Designing a minibinder against chorismate lyase from Neisseriales

The binder covers a surface of chorismate lyase made of a proline-rich stretch near the N-terminus, a short helix near the C-terminus, and the loops and strands beside them. Leucines and prolines supply much of this patch, with charged side chains among them. The binder has 76 residues and meets the target mainly through its first and fourth helices. The structures and outcomes described here all come from calculations on the modelled interface, and none was measured in a lab.

Target sequence: MIAHTPWHPSPPRLPPALLACLTERGSLTEHLIATGHPFGVTVVMQGMAEVAADEAQWLGLPPGSPAYVRHVLLTLSDTPVVAARSVTPPDATFWREVLERGGRSLGFTLFGELDDLERSPLAYCRAGDDHPLVRLARDAAGLHTPLQHLPARRSRFLRDGAPLIVAEAFLPTLERFLLS

Starting binder: MKKITFKEWKKIALKYVKDFQEEYDLDSDQYDKIKKLKDDDDFDDYLEEVEENLDEDDDEAVQVLYVEMLYFNLRP

Co-folded model of the target and the binder:
């Protein structure tokens, strides 16, 4: 069963440095690089998977449908700090090609290389490991369970009517790197 | 993943709680409670005490959960 996660237009309450990261409307990747720690991307999985319950309607898919999914961990000094999940319908050929060719964070592609994108406003929640966004990242990063109340955000990109959801959850490890 | 000492964890945890409380003008004793912790045994006692009385929707609960997750993922 896919977890149900309510997404809100307002971010959760957070310390200022973390809040600035979460509400970054530009490139989150550039925000992380600006910390001065070596940035990296680890691919956790990529391929067909069941759409999460809170993703189906946004993608125009029936609940429980297969979708094309890319999961990565964004790392600072080889420490996972952000879980990122991208989801698109199986017939969204453009988005699947973008996801398959992205060896770097998707943020560089979305904000630097592509034209004619529409993006929804950011929406926010406190995500736990009952959602694939957190669960798959926890397992791949070797983090302790349970993870709950993680700051998370998502938006939907449209290109020629084809949707892509991009979601990020901030792992508790991120706070280590926001001390300056 | 590189692990940190209890002292390093405590520094991060105190800053998180202080910045959270200042941003939202909260009057909470969680900063002082964490500041008194000397070692991992003290943390175990602290966690046992605070988890008994927390509401998951409370700003204090969110802070404690985050500090706890930080502890178990960065400190052995």
């Amino acid at each position: 069963m896919i977890a149900h996660t309510p997404w809100h237009p307002s971010p959760p309450r957070l310390p200022p440095a973390l809040l600035a990261c979460l509400t970054e409307r530009g490139s989150l990747t550039e925000h992380l690089i600006a910390t001065g720690h070596p940035f990296g991307v680890t691919v956790v999985m990529q391929g067909m998977a069941e759409v999460a319950a809170d993703e189906a309607q946004w993608l125009g898919l029936p609940p429980g449908s297969p979708a094309y999914v890319r999961h990565v961990l964004l790392t600072l000094s080889d420490t996972p700090v952000v879980a990122a999940r991208s989801v698109t319908p199986p017939d969204a050929t453009f988005w699947r090609e973008v996801l398959e060719r992205g060896g770097r964070s998707l943020g560089f592609t979305l904000f630097g290389e592509l034209d004619d994108l529409e993006r929804s406003p950011l929406a926010y929640c406190r995500a736990g490991d009952d959602h694939p966004l957190v669960r798959l990242a926890r397992d791949a990063a070797g983090l302790h369970t349970p993870l709950q109340h993680l700051p998370a955000r998502r938006s939907r990109f449209l290109r020629d009517g084809a949707p892509l959801i991009v979601a990020e959850a901030f792992l508790p490890t991120l706070e280590r790197f926001l001390l300056s | 993943m590189k692990k940190i000492t209890f002292k390093e964890w405590k520094k991060i945890a105190l800053k998180y709680v202080k910045d959270f409380q200042e941003e939202y003008d909260l009057d909470s004793d969680q900063y002082d409670k964490i500041k008194k912790l000397k070692d991992d045994d003290d943390f175990d006692d602290y966690l046992e005490e605070v988890e008994e009385n927390l509401d998951e929707d409370d700003d204090e609960a969110v802070q404690v959960l985050y500090v706890e997750m930080l502890y178990f993922n960065l400190r052995p």

Each design is made from the best design so far and compared with it, beginning with the starting binder. Mutations are always in the binder.

With serine in place of Asp19, computed binding goes down sharply. Both side chains, in the first helix, only graze the target's Pro15 and Pro16. The binder's Lys15 gains a hydrogen bond to the backbone of target Leu179, while its Ile12 loses contact with target Glu175. These small shifts do not explain so large a drop.

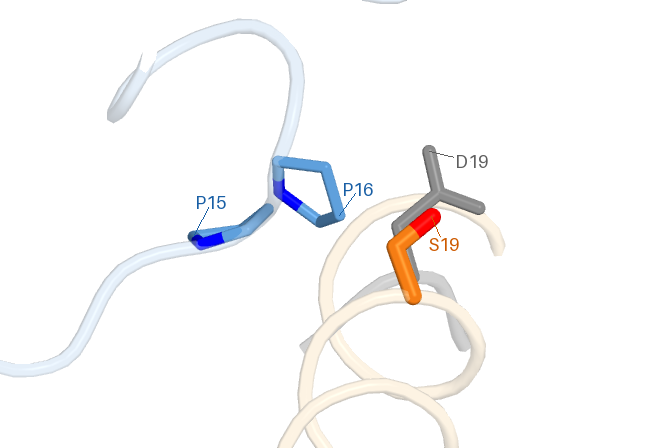
Serine in place of Asp19 beside target Pro15 and Pro16, with the old side chain gray, the new one orange and target residues blue. In every panel, a dashed line is a polar contact in that particular model; the text follows the consensus of the predictions, so the two can differ.

Isoleucine in place of Lys15, together with glutamate in place of Tyr24, is predicted to impair binding severely. The binder can no longer be placed reliably on the target. Before, Lys15 rests on target Leu179, while Tyr24 lies against target Arg13 and Leu14 and hydrogen bonds to the Leu14 backbone. Glutamate lacks that broad ring, a plausible cost, but either mutation could be responsible.

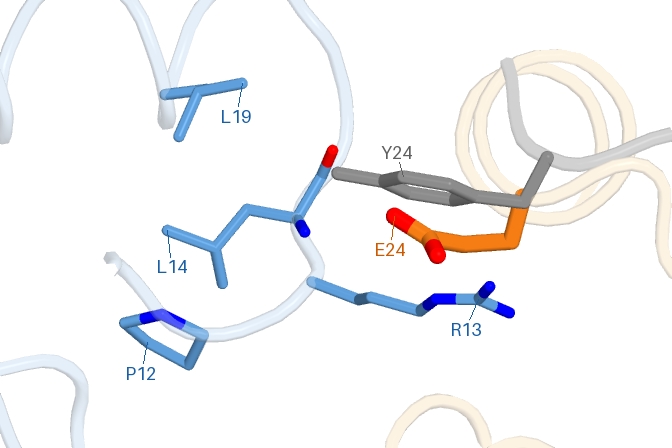
Glutamate in place of Tyr24, overlaid on the earlier pose, with target Pro12, Arg13, Leu14 and Leu19.

Aspartate in place of Glu23 and tyrosine in place of Phe72 give a large predicted loss, with no dependable binding mode. Glu23 had leaned on target Pro16, and Phe72, in the fourth helix, had brushed target His144. Aspartate is a carbon shorter and may reach the proline less well, though this pair cannot separate the two effects.

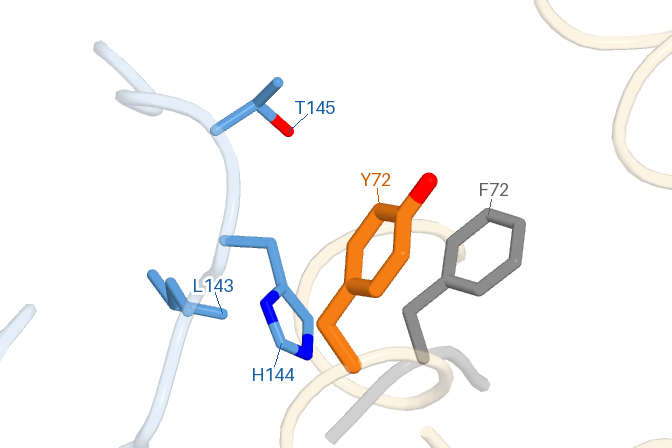
Tyrosine in place of Phe72, with target Leu143, His144 and Thr145.

A design with tryptophan in place of Glu56 and proline in place of Asp59 underperforms badly in silico. Its position on the target is uncertain. Glu56, in a loop, had no consistent partner, whereas Asp59, in the fourth helix, formed a salt bridge with target Arg13. Proline removes that charge and restricts the backbone, and tryptophan adds considerable bulk; any of these might matter.

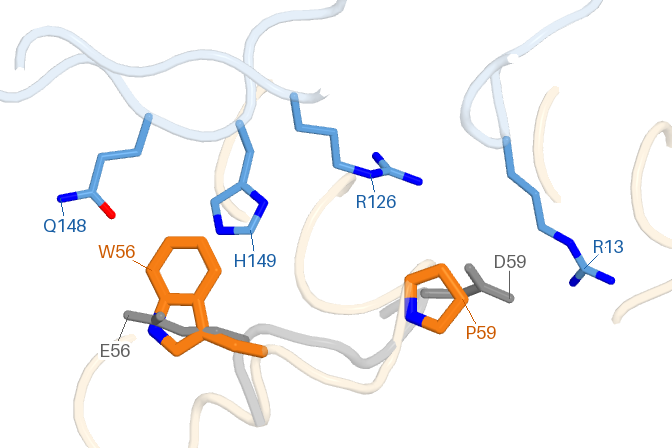
Tryptophan in place of Glu56 and proline in place of Asp59, overlaid on the earlier pose, with target Arg13, Arg126, Gln148 and His149.

Tryptophan in place of Tyr24, paired with asparagine in place of Glu56, is predicted to destabilize the complex greatly. Again no convincing arrangement emerges. Tryptophan keeps an aromatic surface but lacks the hydroxyl that could bond to the backbone of target Leu14. Both replacements of Tyr24 are consistent with a need for tyrosine, although each comes with a second mutation.

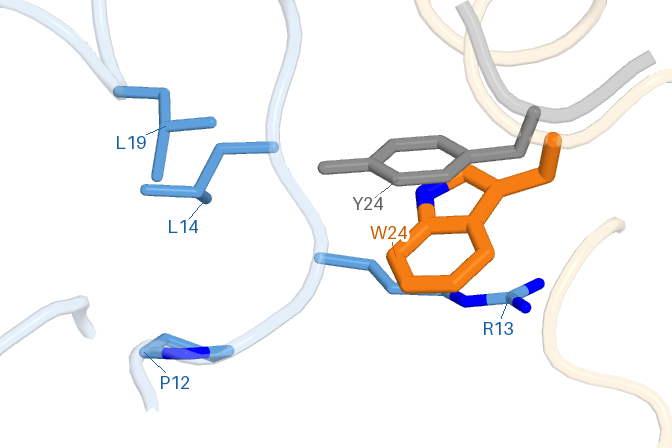
Tryptophan in place of Tyr24, overlaid on the earlier pose, with target Pro12, Arg13, Leu14 and Leu19.

Computed binding goes down with glutamate in place of Asp19. The longer side chain still skims target Pro15 and Pro16 and now just reaches target Leu179. Over in the fourth helix, Val62 loses target Arg126 and Leu65 loses target His149. Since the charge is unchanged, side-chain length may affect how the binder sits.

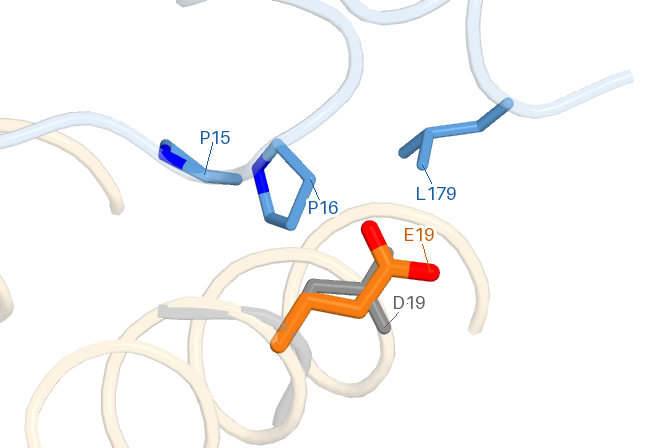
Glutamate in place of Asp19, with target Pro15, Pro16 and Leu179.

Asparagine in place of Gln63, with tyrosine in place of Phe72, brings a large predicted gain. Neither residue at position 63 holds a consistent target contact here, and Tyr72 only adds a light touch on target Pro146 to the one on His144. The binder's Tyr66 gains a hydrogen bond to target Glu175, while Lys2 loses its backbone hydrogen bond to target Arg176 and Leu65 leaves target His149. The contacts do not clearly account for the gain, and neither mutation can take the credit alone. Tyr72 is evidently acceptable in this setting, which casts some suspicion on Asp23 in the earlier pair. Both mutations carry forward in the new best design so far.

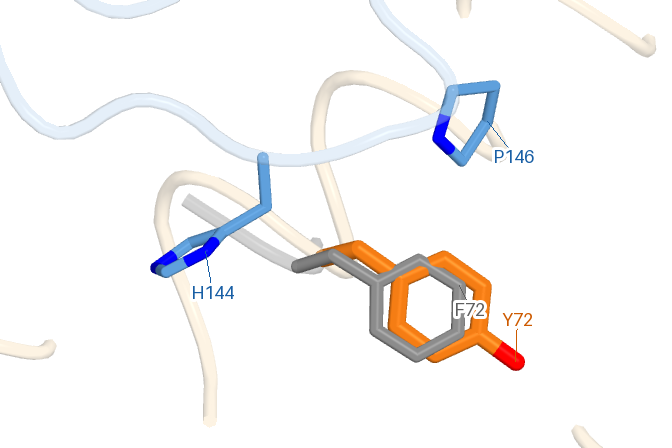
Tyrosine in place of Phe72, with target His144 and Pro146.

Glutamate in place of Asp59 and histidine in place of Leu70 are predicted to impair binding substantially. Glu59 still lies against target Arg13, but the salt bridge moves to target Arg126. Leu70 had nestled against target Pro172 and Glu175, whereas histidine only skims the proline. The binder's Tyr66 also loses its hydrogen bond to Glu175, and Asn73 comes off Pro172, though Val62 gains target His149. A polar ring may fill this spot less well than leucine, but the two mutations remain entangled.

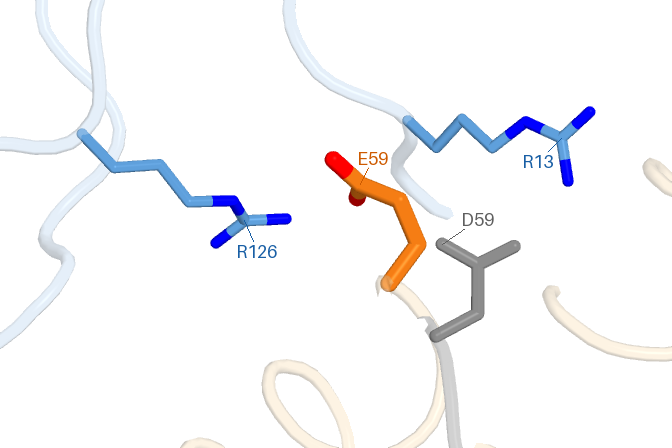
Glutamate in place of Asp59, with target Arg13 and Arg126.

The design with valine in place of Ile12 and leucine in place of Phe20 underperforms in silico. Ile12 spans target Glu175, Arg176 and Leu179, and the smaller valine retains only Glu175. Leu20 keeps the phenylalanine's partners, target Arg13, Leu14 and Pro15. The binder's Tyr16 picks up target Leu18 and Leu179, and Asp19 settles on Pro15, but this apparently fails to compensate for trimming two nonpolar side chains.

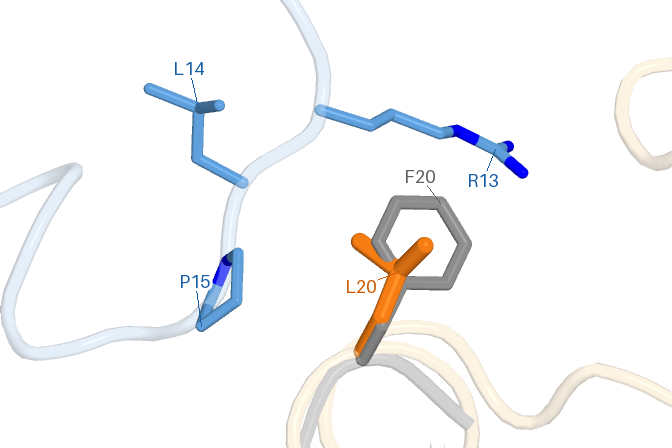
Leucine in place of Phe20, with target Arg13, Leu14 and Pro15.

Tryptophan in place of Met1, plus isoleucine in place of Phe20, sends computed binding far down. At the binder's N-terminus, tryptophan keeps target Leu143 and Thr173 and trades Thr79 for Ala141. Ile20 holds target Leu14 and Pro15 but misses Arg13. The binder's Tyr24 stops resting on Leu14, and Asn73 loses its hydrogen bond to the target His144 backbone. New contacts from Tyr66 to target Pro151 and Met69 to target Gln148 seem insufficient to offset disturbances at both ends of the interface.

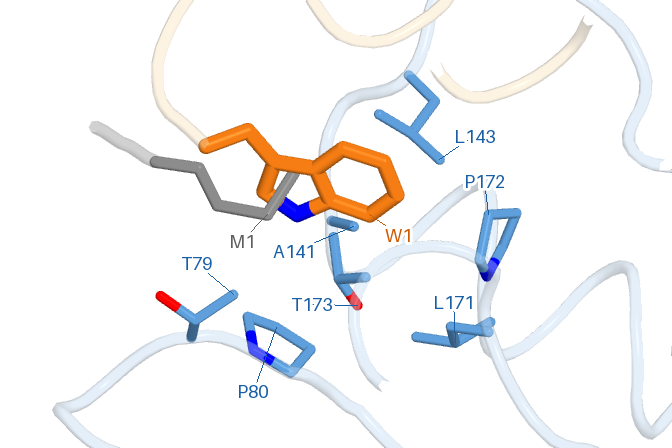
Tryptophan in place of Met1, with target Thr79, Pro80, Ala141, Leu143, Leu171, Pro172 and Thr173.

Tyrosine in place of Phe20 and methionine in place of Glu23 produce a steep predicted loss. The original residues cover the target from Arg13 through Pro16, but the variant has no trustworthy placement from which to read new contacts. It adds a hydroxyl and removes a negative charge, and this design alone cannot say which matters.

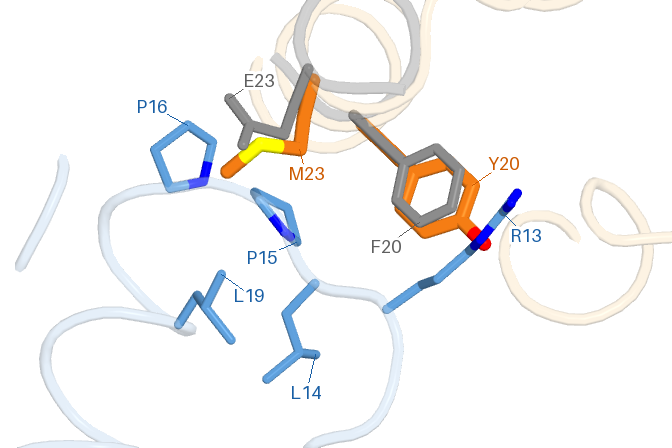
Tyrosine in place of Phe20 and methionine in place of Glu23, with target Arg13, Leu14, Pro15, Pro16 and Leu19.

On its own, tryptophan in place of Phe20 is predicted to destabilize the complex markedly. It stays on target Leu14 and Pro15, but exchanges packing against Arg13 for a hydrogen bond to that residue's backbone. The double ring probably fits this stretch less well than a single ring, and the new bond does not make up the difference.

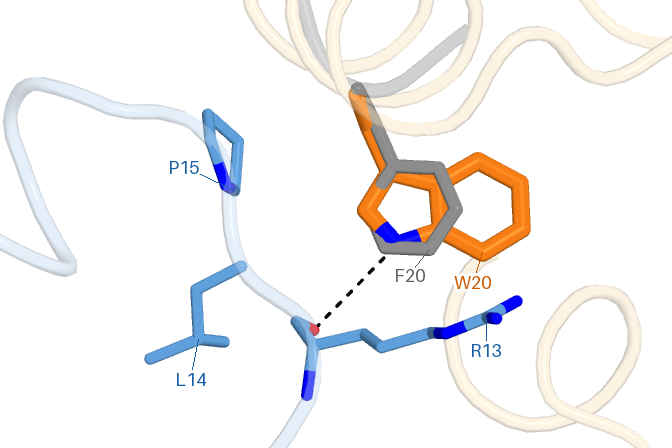
Tryptophan in place of Phe20, with target Arg13, Leu14 and Pro15.

Computed binding drops a long way with aspartate in place of Val62. Like valine, aspartate sits against target Arg126, and it adds a salt bridge to it, while the binder's Met69 gains target Gln148. On paper that looks attractive. A likely explanation is that stripping water from a carboxylate here costs more than the charge pairing returns, a price that nonpolar valine avoids.

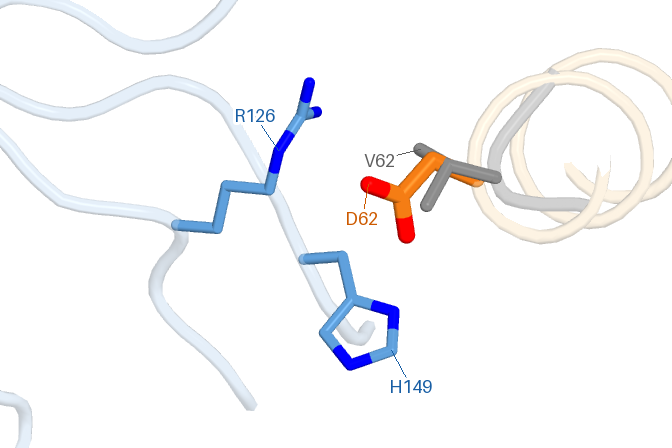
Aspartate in place of Val62, with target Arg126 and His149.

Lysine in place of Glu23 is predicted to impair binding. Contact with target Pro16 persists, the binder's Lys2 regains its backbone hydrogen bond to target Arg176, and Asn73 adds a hydrogen bond to target Thr145. The contacts therefore offer no explanation. Positive charge may be unwelcome near target Arg13, but the earlier aspartate result warns against assuming that any acid will do.

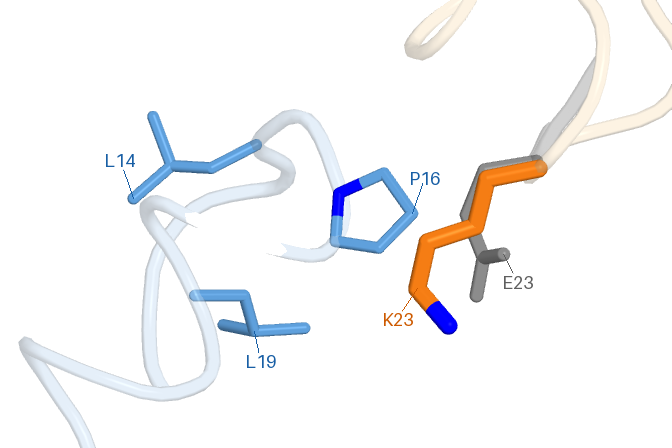
Lysine in place of Glu23, with target Leu14, Pro16 and Leu19.

With tryptophan in place of Tyr16 and arginine in place of Tyr66, the design falls far behind in silico. Trp16 keeps target Glu175 but leaves Pro15 for Arg176 and Leu179. Arg66 forms a salt bridge with Glu175, replacing the tyrosine's packing and hydrogen bond. The binder's Met1, Met69 and Leu70 lose target Thr173, Leu150 and Glu175, respectively. Together the mutations appear to loosen the surrounding packing more than a salt bridge can repay.

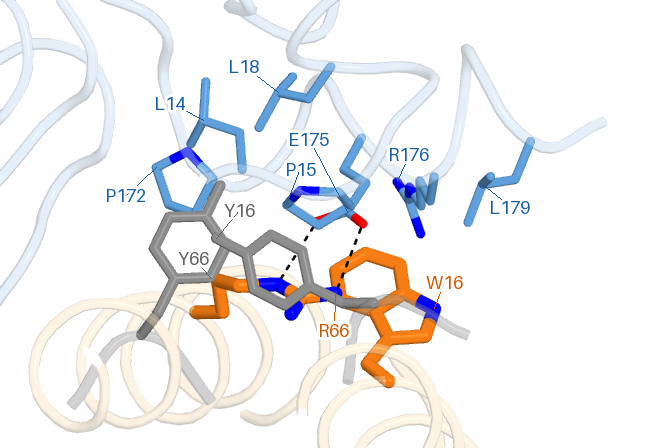
Tryptophan in place of Tyr16 and arginine in place of Tyr66, with target Leu14, Pro15, Leu18, Pro172, Glu175, Arg176 and Leu179.

Arginine in place of Asn73 causes a large predicted loss and leaves the binding mode unresolved. Asparagine tucks against target Leu143 and Pro172 while hydrogen bonding to the His144 backbone. A compact amide suits such a close approach, and arginine is probably too long and too charged to reproduce it.

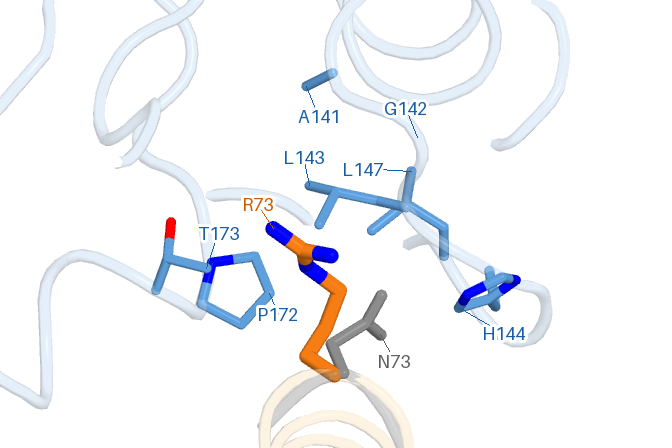
Arginine in place of Asn73, overlaid on the earlier pose, with target Ala141, Gly142, Leu143, His144, Leu147, Pro172 and Thr173.

Tyrosine in place of Phe20, this time alone, is predicted to improve binding. The ring keeps target Arg13, Leu14 and Pro15. The contact changes lie elsewhere: the binder's Lys2 and Lys3 make backbone hydrogen bonds to target Arg176, and Glu8 forms a salt bridge with it. Meanwhile Met1 leaves target Thr173, Asp59 loses its salt bridge to Arg13, and Tyr66 loses its hydrogen bond to target Glu175. The hydroxyl may help indirectly, by shifting how the binder sits. This result also points to Met23, alone or in combination, as the trouble in the earlier pair. Tyr20 is kept.

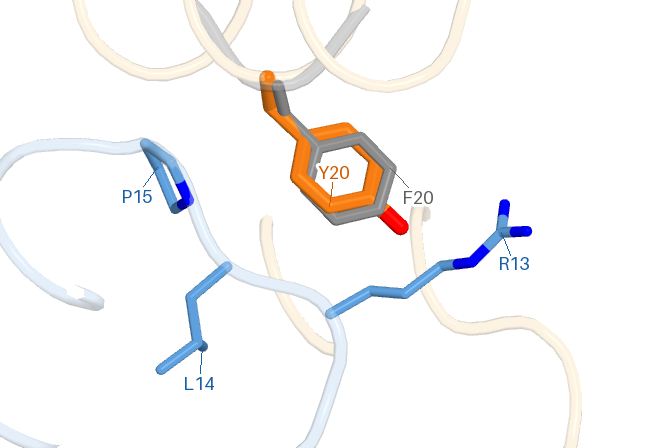
Tyrosine in place of Phe20, with target Arg13, Leu14 and Pro15.

That design is the best overall. It carries Tyr20, Asn63 and Tyr72, far outperforms the starting binder in silico, and has a confidently modelled interface.

Final binder: MKKITFKEWKKIALKYVKDYQEEYDLDSDQYDKIKKLKDDDDFDDYLEEVEENLDEDDDEAVNVLYVEMLYYNLRP

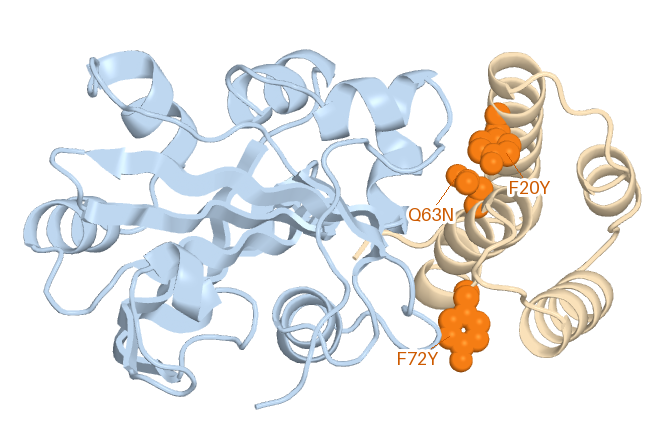
The whole final complex, with the target pale blue, the binder pale orange and the side chains that differ from the start as orange spheres.

Along the target's Arg13 to Pro16 stretch, the predictions favor single aromatic rings on the binder's first helix: Tyr16, Tyr20 and Tyr24, the last bonding to the target Leu14 backbone. Asp19 and Glu23 fare better than every replacement tried. The binder's Ile12 provides nonpolar bulk against target Glu175 and Arg176, and the N-terminal backbone and Glu8 give that arginine polar partners.

On the fourth helix, the predictions favor nonpolar Val62 beside target Arg126, leaving the salt bridge to Asp59. In the final model, the binder's Tyr66, Met69 and Leu70 cluster around target Pro172, with Tyr66 also bonding to the backbone of target Phe170 and Leu171. Short amides suit the exposed target backbone, with Asn63 reaching Arg13 and Asn73 reaching His144, beside which Tyr72 rests.

The clearest things to avoid, by these predictions, are serine or glutamate at binder position 19, tryptophan at 20, lysine at 23, aspartate at 62 and arginine at 73. Warnings from paired mutations are less certain. Throughout, the models favor preserving close packing and backbone hydrogen bonds over adding bulk or forcing a new salt bridge into a packed site.